Designing a minibinder against a fungal DRBM domain

An exposed β-strand poses an awkward chemical problem. Its backbone offers hydrogen bonds, but a partner must displace water to make them while also accommodating the charged and nonpolar side chains nearby. Such a strand ran through the site on this target, a DRBM domain-containing protein from leotiomyceta. All structures here were computed, and every verdict on binding is a prediction from a modeled interface, not a measurement.

Target sequence: MAYKSSSSSSSKQAAPATPWQDRLKQTCRELQVQEPTFQLVSDRRGGRTAWSSKVTVYGTELSARFWYDGKNTNNAKEDAAEVALTWLNSGASSPSTSRGGW

Starting binder, 83 residues: GLKITPTFDDDGDLRITLEFGEDEDVTEEEVSEAFAEAEEELIENGDFSPSQAERIKEEIEFQAEEFIESDWFKELRRRRRRQ

This is the structural model for those sequences.
């Protein structure tokens, strides 16, 4: 019988959750390849800046699908990680013949 | 590394793109220096009028401030402190 304030478990300035990045890193470790390398990109024109990300995995550069505000650049990183993980888990062996020789 | 690419479109509007690799250990001071060096190189190598050069300088400086304030850079610094 103990009450406890649940706010103390998450009230700190904790790092944002990064499930796609975590999964991508784990997959790269299991495949025994280099950890993913992320690259932040921006596009500024007309006084506004949009942000996105690229990630390099297994020698392949993959781009996030969307552009984000400067307040959401961590989301750009997660987007790129999701693209890369999806590519590793299924896209590399898809019916498409782009990788057919492997 | 940091790569900054200014371009002018057909309407004469300035577009600046930036690419920054997360693997570099960078401090706020190193970021500021990288932007300043890129700015000097662009102005020295570019065929820009004085007013165009001033606009490029202002936009690069503004983007450097935005990068330092970004969640990406703040997270990068946090991870670096944790090792």

The binder's second strand paired with the target backbone at Leu40, Ser42 and Arg44, and its second and third helices lay against the neighboring surface. Each step mutated the parent, meaning the best binder so far.

1. Ile16Met/Leu18Thr changed two residues in the pairing strand, whose backbones hydrogen-bonded to target Arg44 and Ser42, respectively. The result was a better predicted binder and became the parent. Both backbone bonds survived, Thr18 made further hydrogen bonds to target Ser42, and binder Glu66 settled against target Trp51. A hydroxyl plausibly suited that serine better than leucine had, although the two mutations were not separated.

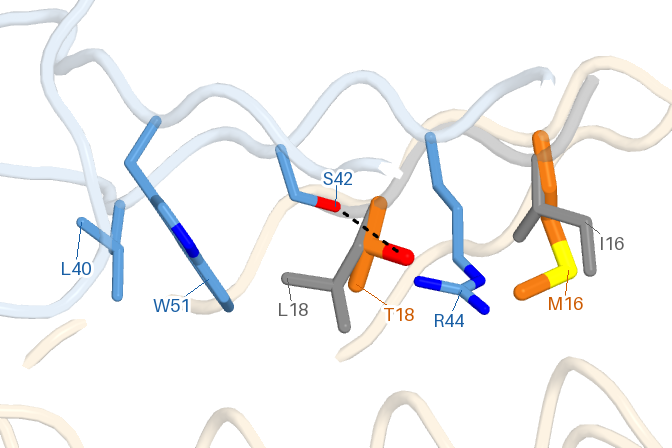
Leu18Thr and Ile16Met near target Leu40, Ser42, Arg44 and Trp51, with old side chains in gray, new ones in orange and target residues in blue. In every panel, a dashed line is a polar contact in that particular model; the discussion ignores those that don't recur across predictions.

2. Phe62Tyr/Gln63Met/Trp72Glu altered both helices. Phe62 and Gln63 had rested on target Arg44, with Gln63 also hydrogen-bonding to Ser42, while Trp72 touched target Leu40, Thr73 and Lys77. Predicted affinity decreased sharply, and the parent stayed. Tyr62 and Met63 still met target Arg44, but the Ser42 bond was gone and Glu72 had only a salt bridge to target Lys77. Binder Phe67 also left target Leu40, suggesting that the new charge poorly compensated for lost nonpolar packing.

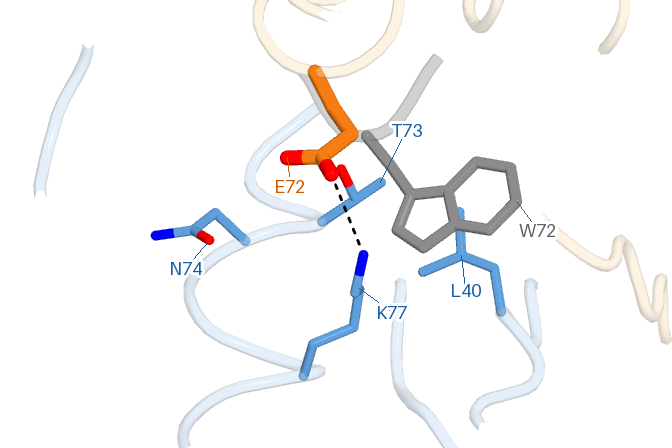
Trp72Glu beside target Leu40, Thr73, Asn74 and Lys77.

3. Leu14Ile/Asp25Arg involved peripheral residues: Leu14 grazed target Arg44 through Gly46, and Asp25, in a loop, had no lasting contact. Predicted affinity increased, and both mutations were kept. Neither made a new contact, and binder Glu22 lost a backbone bond to target Phe38, so the contacts did not explain the gain.

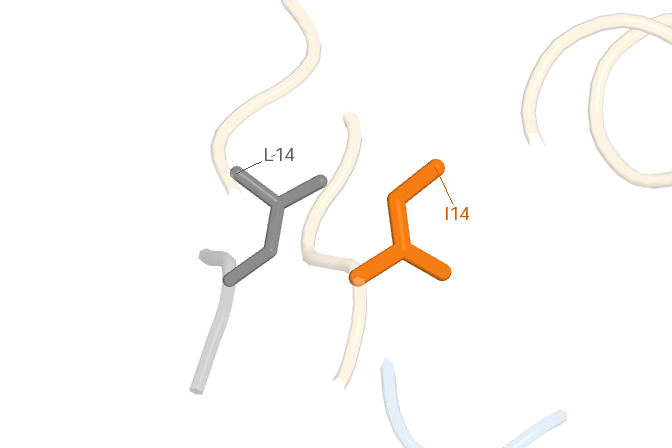
Leu14Ile, with no target residue near enough to be drawn.

4. Met16Phe/Glu66Gln changed residues on either side of target Arg44. Met16 had bonded to its backbone, while Glu66 formed a salt bridge with it and a hydrogen bond to target Thr49. This was a much poorer predicted binder and was dropped. No reliable docked arrangement emerged. Removing the charge or crowding the strand with a ring could each have been responsible.

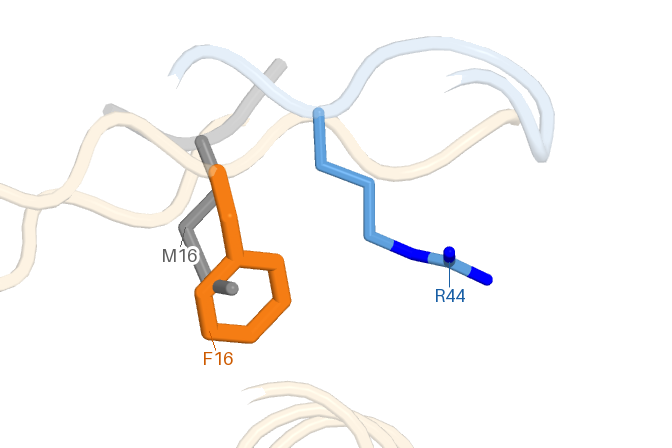
Met16Phe near target Arg44.

5. Gln63Met, on its own, replaced the helix residue that hydrogen-bonded to target Ser42. Predicted affinity decreased, leaving the parent unchanged. Methionine lay against target Arg44, Thr49 and Trp51, but in this background the added packing apparently did not repay the lost polar bond.

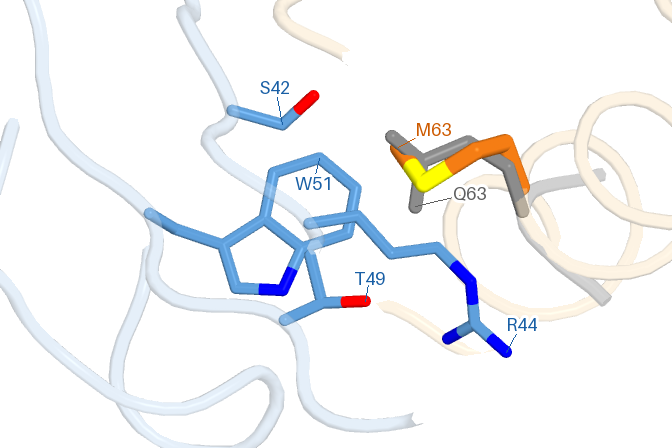
Gln63Met among target Ser42, Arg44, Thr49 and Trp51.

6. Thr17His swapped a strand residue that leaned on target Asp43. Predicted affinity was essentially unchanged, and threonine was retained. His17 hydrogen-bonded to the backbone of target Ser42, and binder Met16 gained packing on target Arg44, probably an even trade for the old contact.

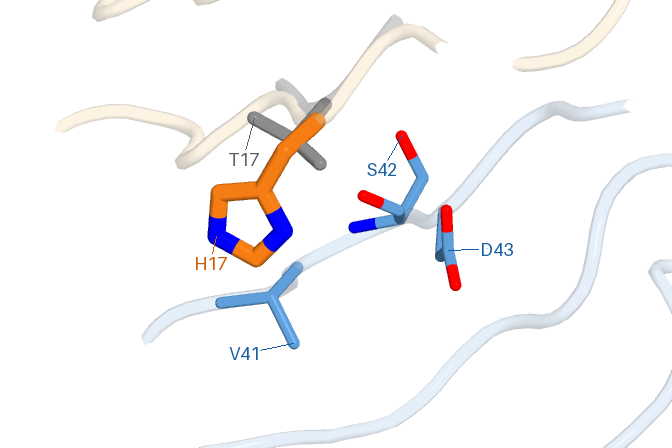
Thr17His alongside target Val41, Ser42 and Asp43.

7. Trp72Glu/Arg79Asp put two acids into the third helix. Trp72 had covered target Phe38, Gln39, Leu40, Ser53, Thr73 and Lys77, while Arg79 sat near the like charges of target Lys25 and Lys77. Predicted affinity decreased steeply, and the pair was rejected. Glu72 only brushed target Gly70 and Thr73, Asp79 found no steady partner, and binder Phe67 lost target Leu40. Any relief from repulsion was probably outweighed by uncovering the surface beneath the ring.

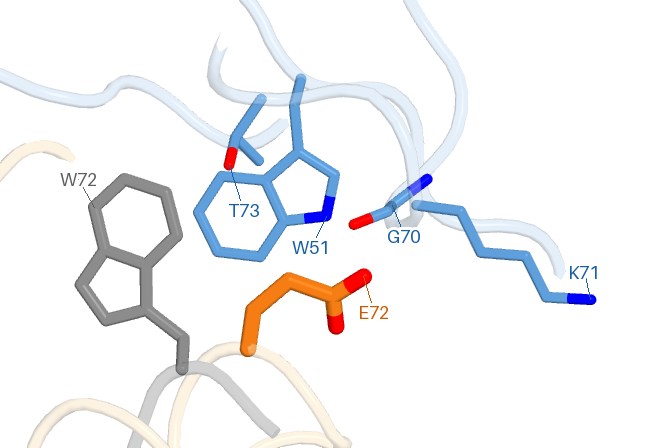
Trp72Glu near target Trp51, Gly70, Lys71 and Thr73, with the old binder superimposed on the new pose.

8. Glu19Arg reversed the charge of a strand residue that touched target Val41 and formed a salt bridge with target Lys54. This gave a better predicted binder, which became the parent. Arg19 bridged to target Glu61 instead, hydrogen-bonded to Gln39 and lay along Val41 and Lys54. Arginine's length likely let its hydrocarbon stem pack while its tip reached polar partners.

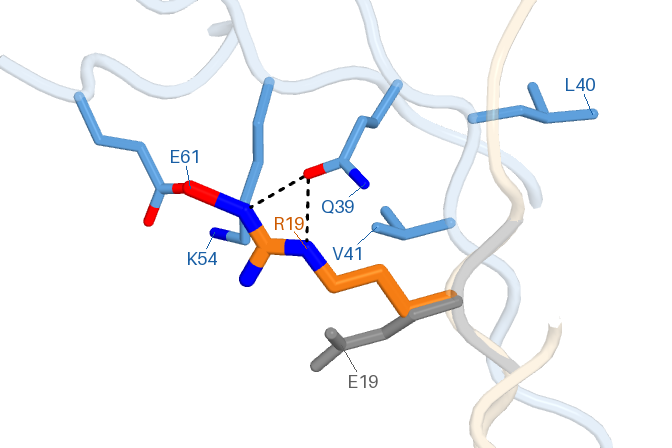
Glu19Arg with target Gln39, Leu40, Val41, Lys54 and Glu61.

9. Thr17Ser/Asp71Ser/Trp72Ile shrank three side chains. Thr17 had rested on target Asp43, Asp71 had engaged the target's loop and helix at Gly70, Lys71, Thr73 and Asn74, and Trp72 had covered the patch around target Leu40. The outcome was a far poorer predicted binder, so the parent stood. Both serines made only glancing contacts. Ile72 still packed on target Leu40, Thr73 and Lys77, and reached Asn74, but the hydrogen bonds from binder positions 71 and 72 disappeared, which may have loosened the helix's hold.

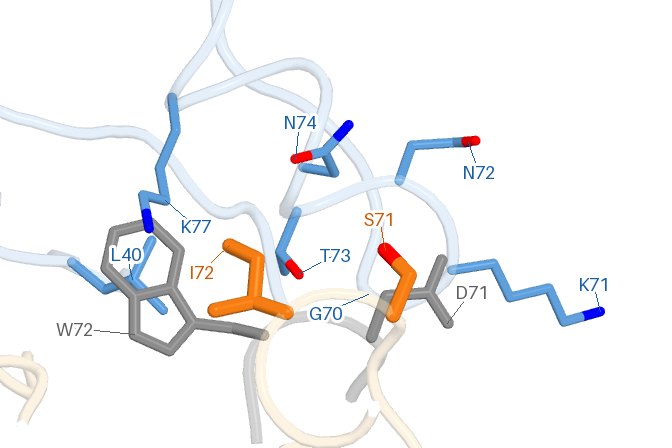
Trp72Ile and Asp71Ser near target Leu40, Gly70 through Asn74, and Lys77.

10. Arg19Trp/Glu22Asp/Asp71Leu affected three regions. Arg19 had bonded to target Gln39 and Glu61, Glu22 had skimmed target Thr37 and Phe38, and Asp71 had hydrogen-bonded to target Gly70 and Thr73. Predicted affinity decreased greatly, and none was kept. Trp19 packed on target Val41 and Lys54 without arginine's polar bonds, Asp22 had no stable contact, and Leu71 hardly engaged. Nonpolar bulk seemed a weak substitute for those bonds.

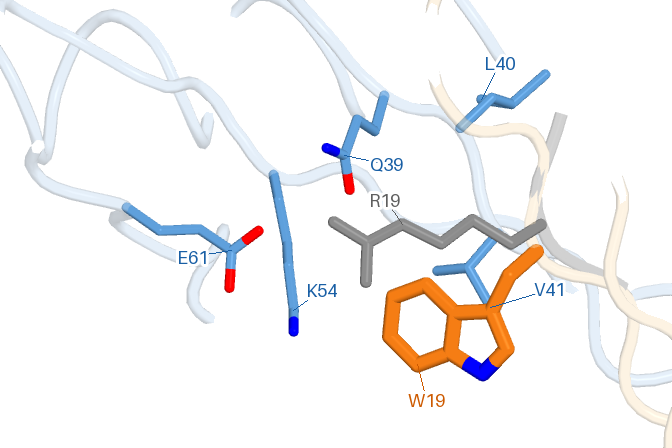
Arg19Trp facing target Gln39, Leu40, Val41, Lys54 and Glu61.

11. Met16Val shortened the residue whose backbone paired with target Arg44. The variant was a much poorer predicted binder and was set aside. The backbone bond persisted, and binder Thr18 and Glu22 even gained hydrogen bonds, but binder Phe20 lost target Gln39 and Trp51, and binder Asp71 lost target Asn74. The smaller side chain may have changed how the strand sat, though the local contacts did not explain so large a drop.

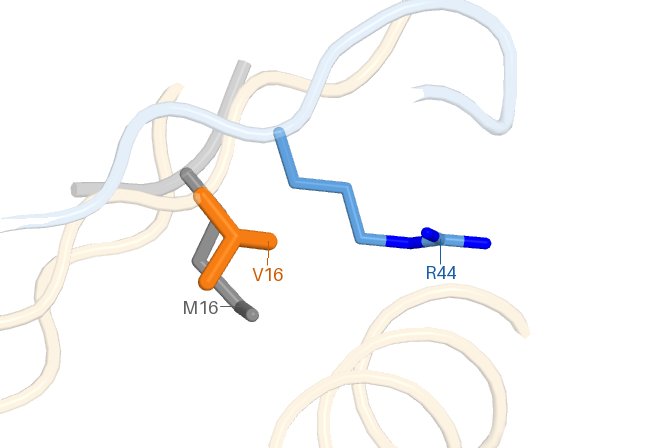
Met16Val beside target Arg44, with the old binder overlaid on the new pose.

12. Phe67Leu/Ser70Ile changed a helix residue that packed on target Leu40 and a loop residue that scarcely reached target Gly70 and Thr73. Predicted affinity decreased, and the parent was retained. Leu67 met target Trp51 instead, while Ile70 packed on target Trp51, Gly70 and Thr73. Binder Phe20 lost its bond to target Gln39 and binder Trp72 left target Ser53, so the new packing may have disturbed the fit nearby.

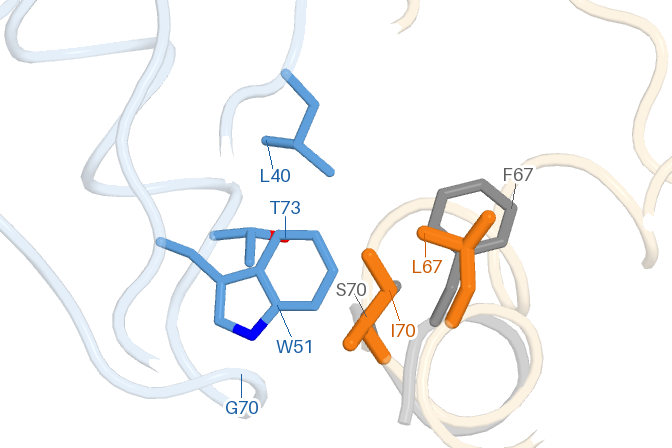
Ser70Ile and Phe67Leu around target Leu40, Trp51, Gly70 and Thr73.

13. Arg19Glu/Glu59Ala/Gln63Met replaced three polar residues. Arg19 had bonded to target Gln39 and Glu61, Glu59 had formed a salt bridge with target Arg44, and Gln63 had contacted target Ser42 and Trp51. A far poorer predicted binder resulted and was discarded. Glu19 returned to target Lys54, while Ala59 barely reached target Arg44 and Met63 packed on it. Steps 5 and 8 had already disfavored two of these residues, so the cost of losing Glu59 remained uncertain.

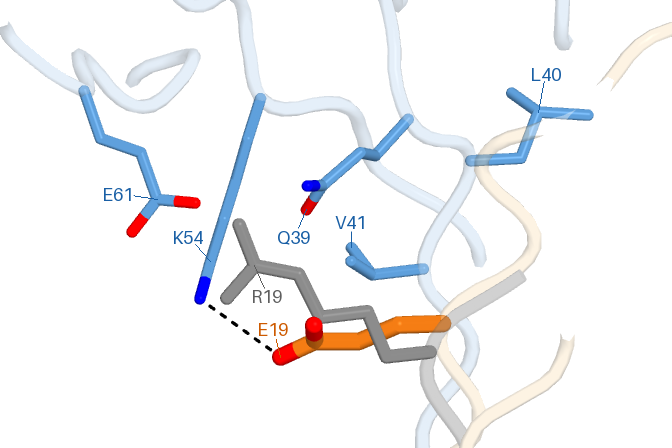
Arg19Glu near target Gln39, Leu40, Val41, Lys54 and Glu61.

14. Thr17Ile/Gln63Met/Trp72His revisited three positions. Thr17 had touched target Asp43, Gln63 had met target Ser42 and Trp51, and Trp72 had spread across the patch around target Leu40, Thr73 and Lys77. Predicted affinity increased, making this the new parent. Ile17 stayed on target Asp43, and Met63 packed on target Ser42, Thr49 and Trp51. His72 kept the target Leu40 contact and the backbone bond to Thr73, and added a hydrogen bond to Lys77. A ring that both packs and bonds may have suited this mixed surface, but no single mutation could be credited. Met63 had been unfavorable alone, so it was either offset or helped by its new context.

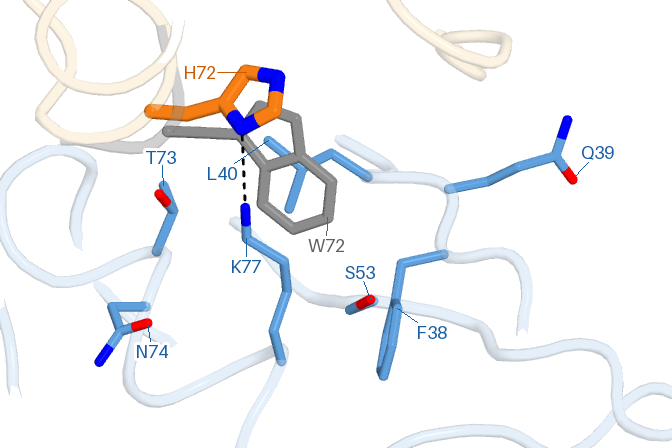
Trp72His among target Phe38, Gln39, Leu40, Ser53, Thr73, Asn74 and Lys77.

15. Arg19Val/Phe62Met replaced the arginine that contacted target Gln39, Lys54 and Glu61 and the ring that lay on target Arg44. Predicted affinity decreased substantially, and the parent remained. Val19 merely packed on target Gln39 and Val41, and Met62 had no lasting contact. The binder shifted, gaining a salt bridge from its Glu22 to target Lys77 but losing its Glu59 bridge to target Arg44 and its Glu66 bond to target Thr49. One or both old side chains probably helped hold the pose.

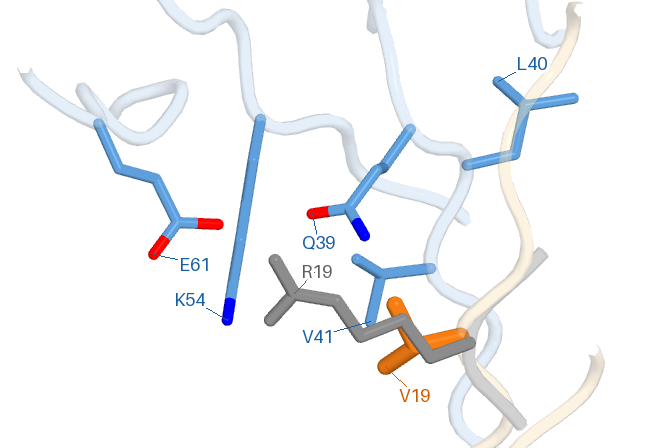
Arg19Val beside target Gln39, Leu40, Val41, Lys54 and Glu61.

16. Asp13Gly/Asp23Asn removed two acids, in the strand and a loop, neither with a steady target contact. This was a much poorer predicted binder and was not kept. Gly13 just grazed target Arg44 and Arg45, and Asn23 remained unengaged. Direct contacts offered no explanation, though a more flexible strand or weaker long-range attraction to the basic site might have contributed.

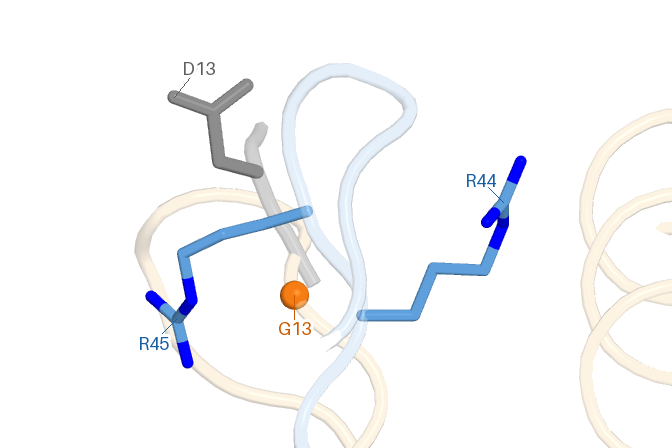
Asp13Gly near target Arg44 and Arg45, with the old binder laid over the new pose.

The best design came from step 14 and carried Leu14Ile/Ile16Met/Thr17Ile/Leu18Thr/Glu19Arg/Asp25Arg/Gln63Met/Trp72His. It was a far better predicted binder than the starting design, with a confidently modeled interface.

Final binder: GLKITPTFDDDGDIRMITRFGEDERVTEEEVSEAFAEAEEELIENGDFSPSQAERIKEEIEFMAEEFIESDHFKELRRRRRRQ

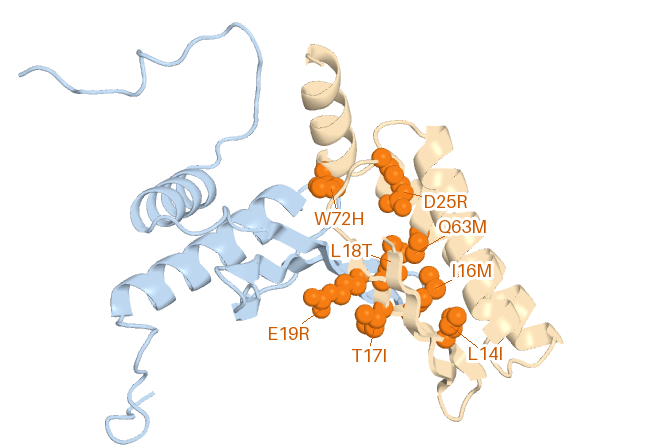
The whole final complex, with the target in pale blue, the binder in pale orange and side chains that differ from the start as orange spheres.

For this target, the predictions favored backbone pairing from binder positions 16, 18 and 20 to target Arg44, Ser42 and Leu40. Single mutations gave the clearest side-chain preferences: methionine over valine at 16, and arginine over glutamate at 19, where it reached target Gln39 and Glu61.

The remaining preferences rested on combined mutations or on contacts in the best model. Target Arg44 was met by the binder's acidic Glu59 and Glu66 and aromatic Phe62, and target Asp43 by binder Arg15 and Ile17. Binder Phe20, Phe67 and Met63 covered target Trp51, although Met63 was favored only in combination. In the third helix, the models favored a hydrogen-bonding Asp71 and a ring at 72, histidine or tryptophan, against target Leu40, Thr73 and Lys77.

Predicted binding suffered in designs that put glutamate or isoleucine at 72, replaced Arg19 or Asp71, or stripped the acids around target Arg44. Even removing acids with no steady contact proved costly in the predictions, so such residues should not be assumed free to change.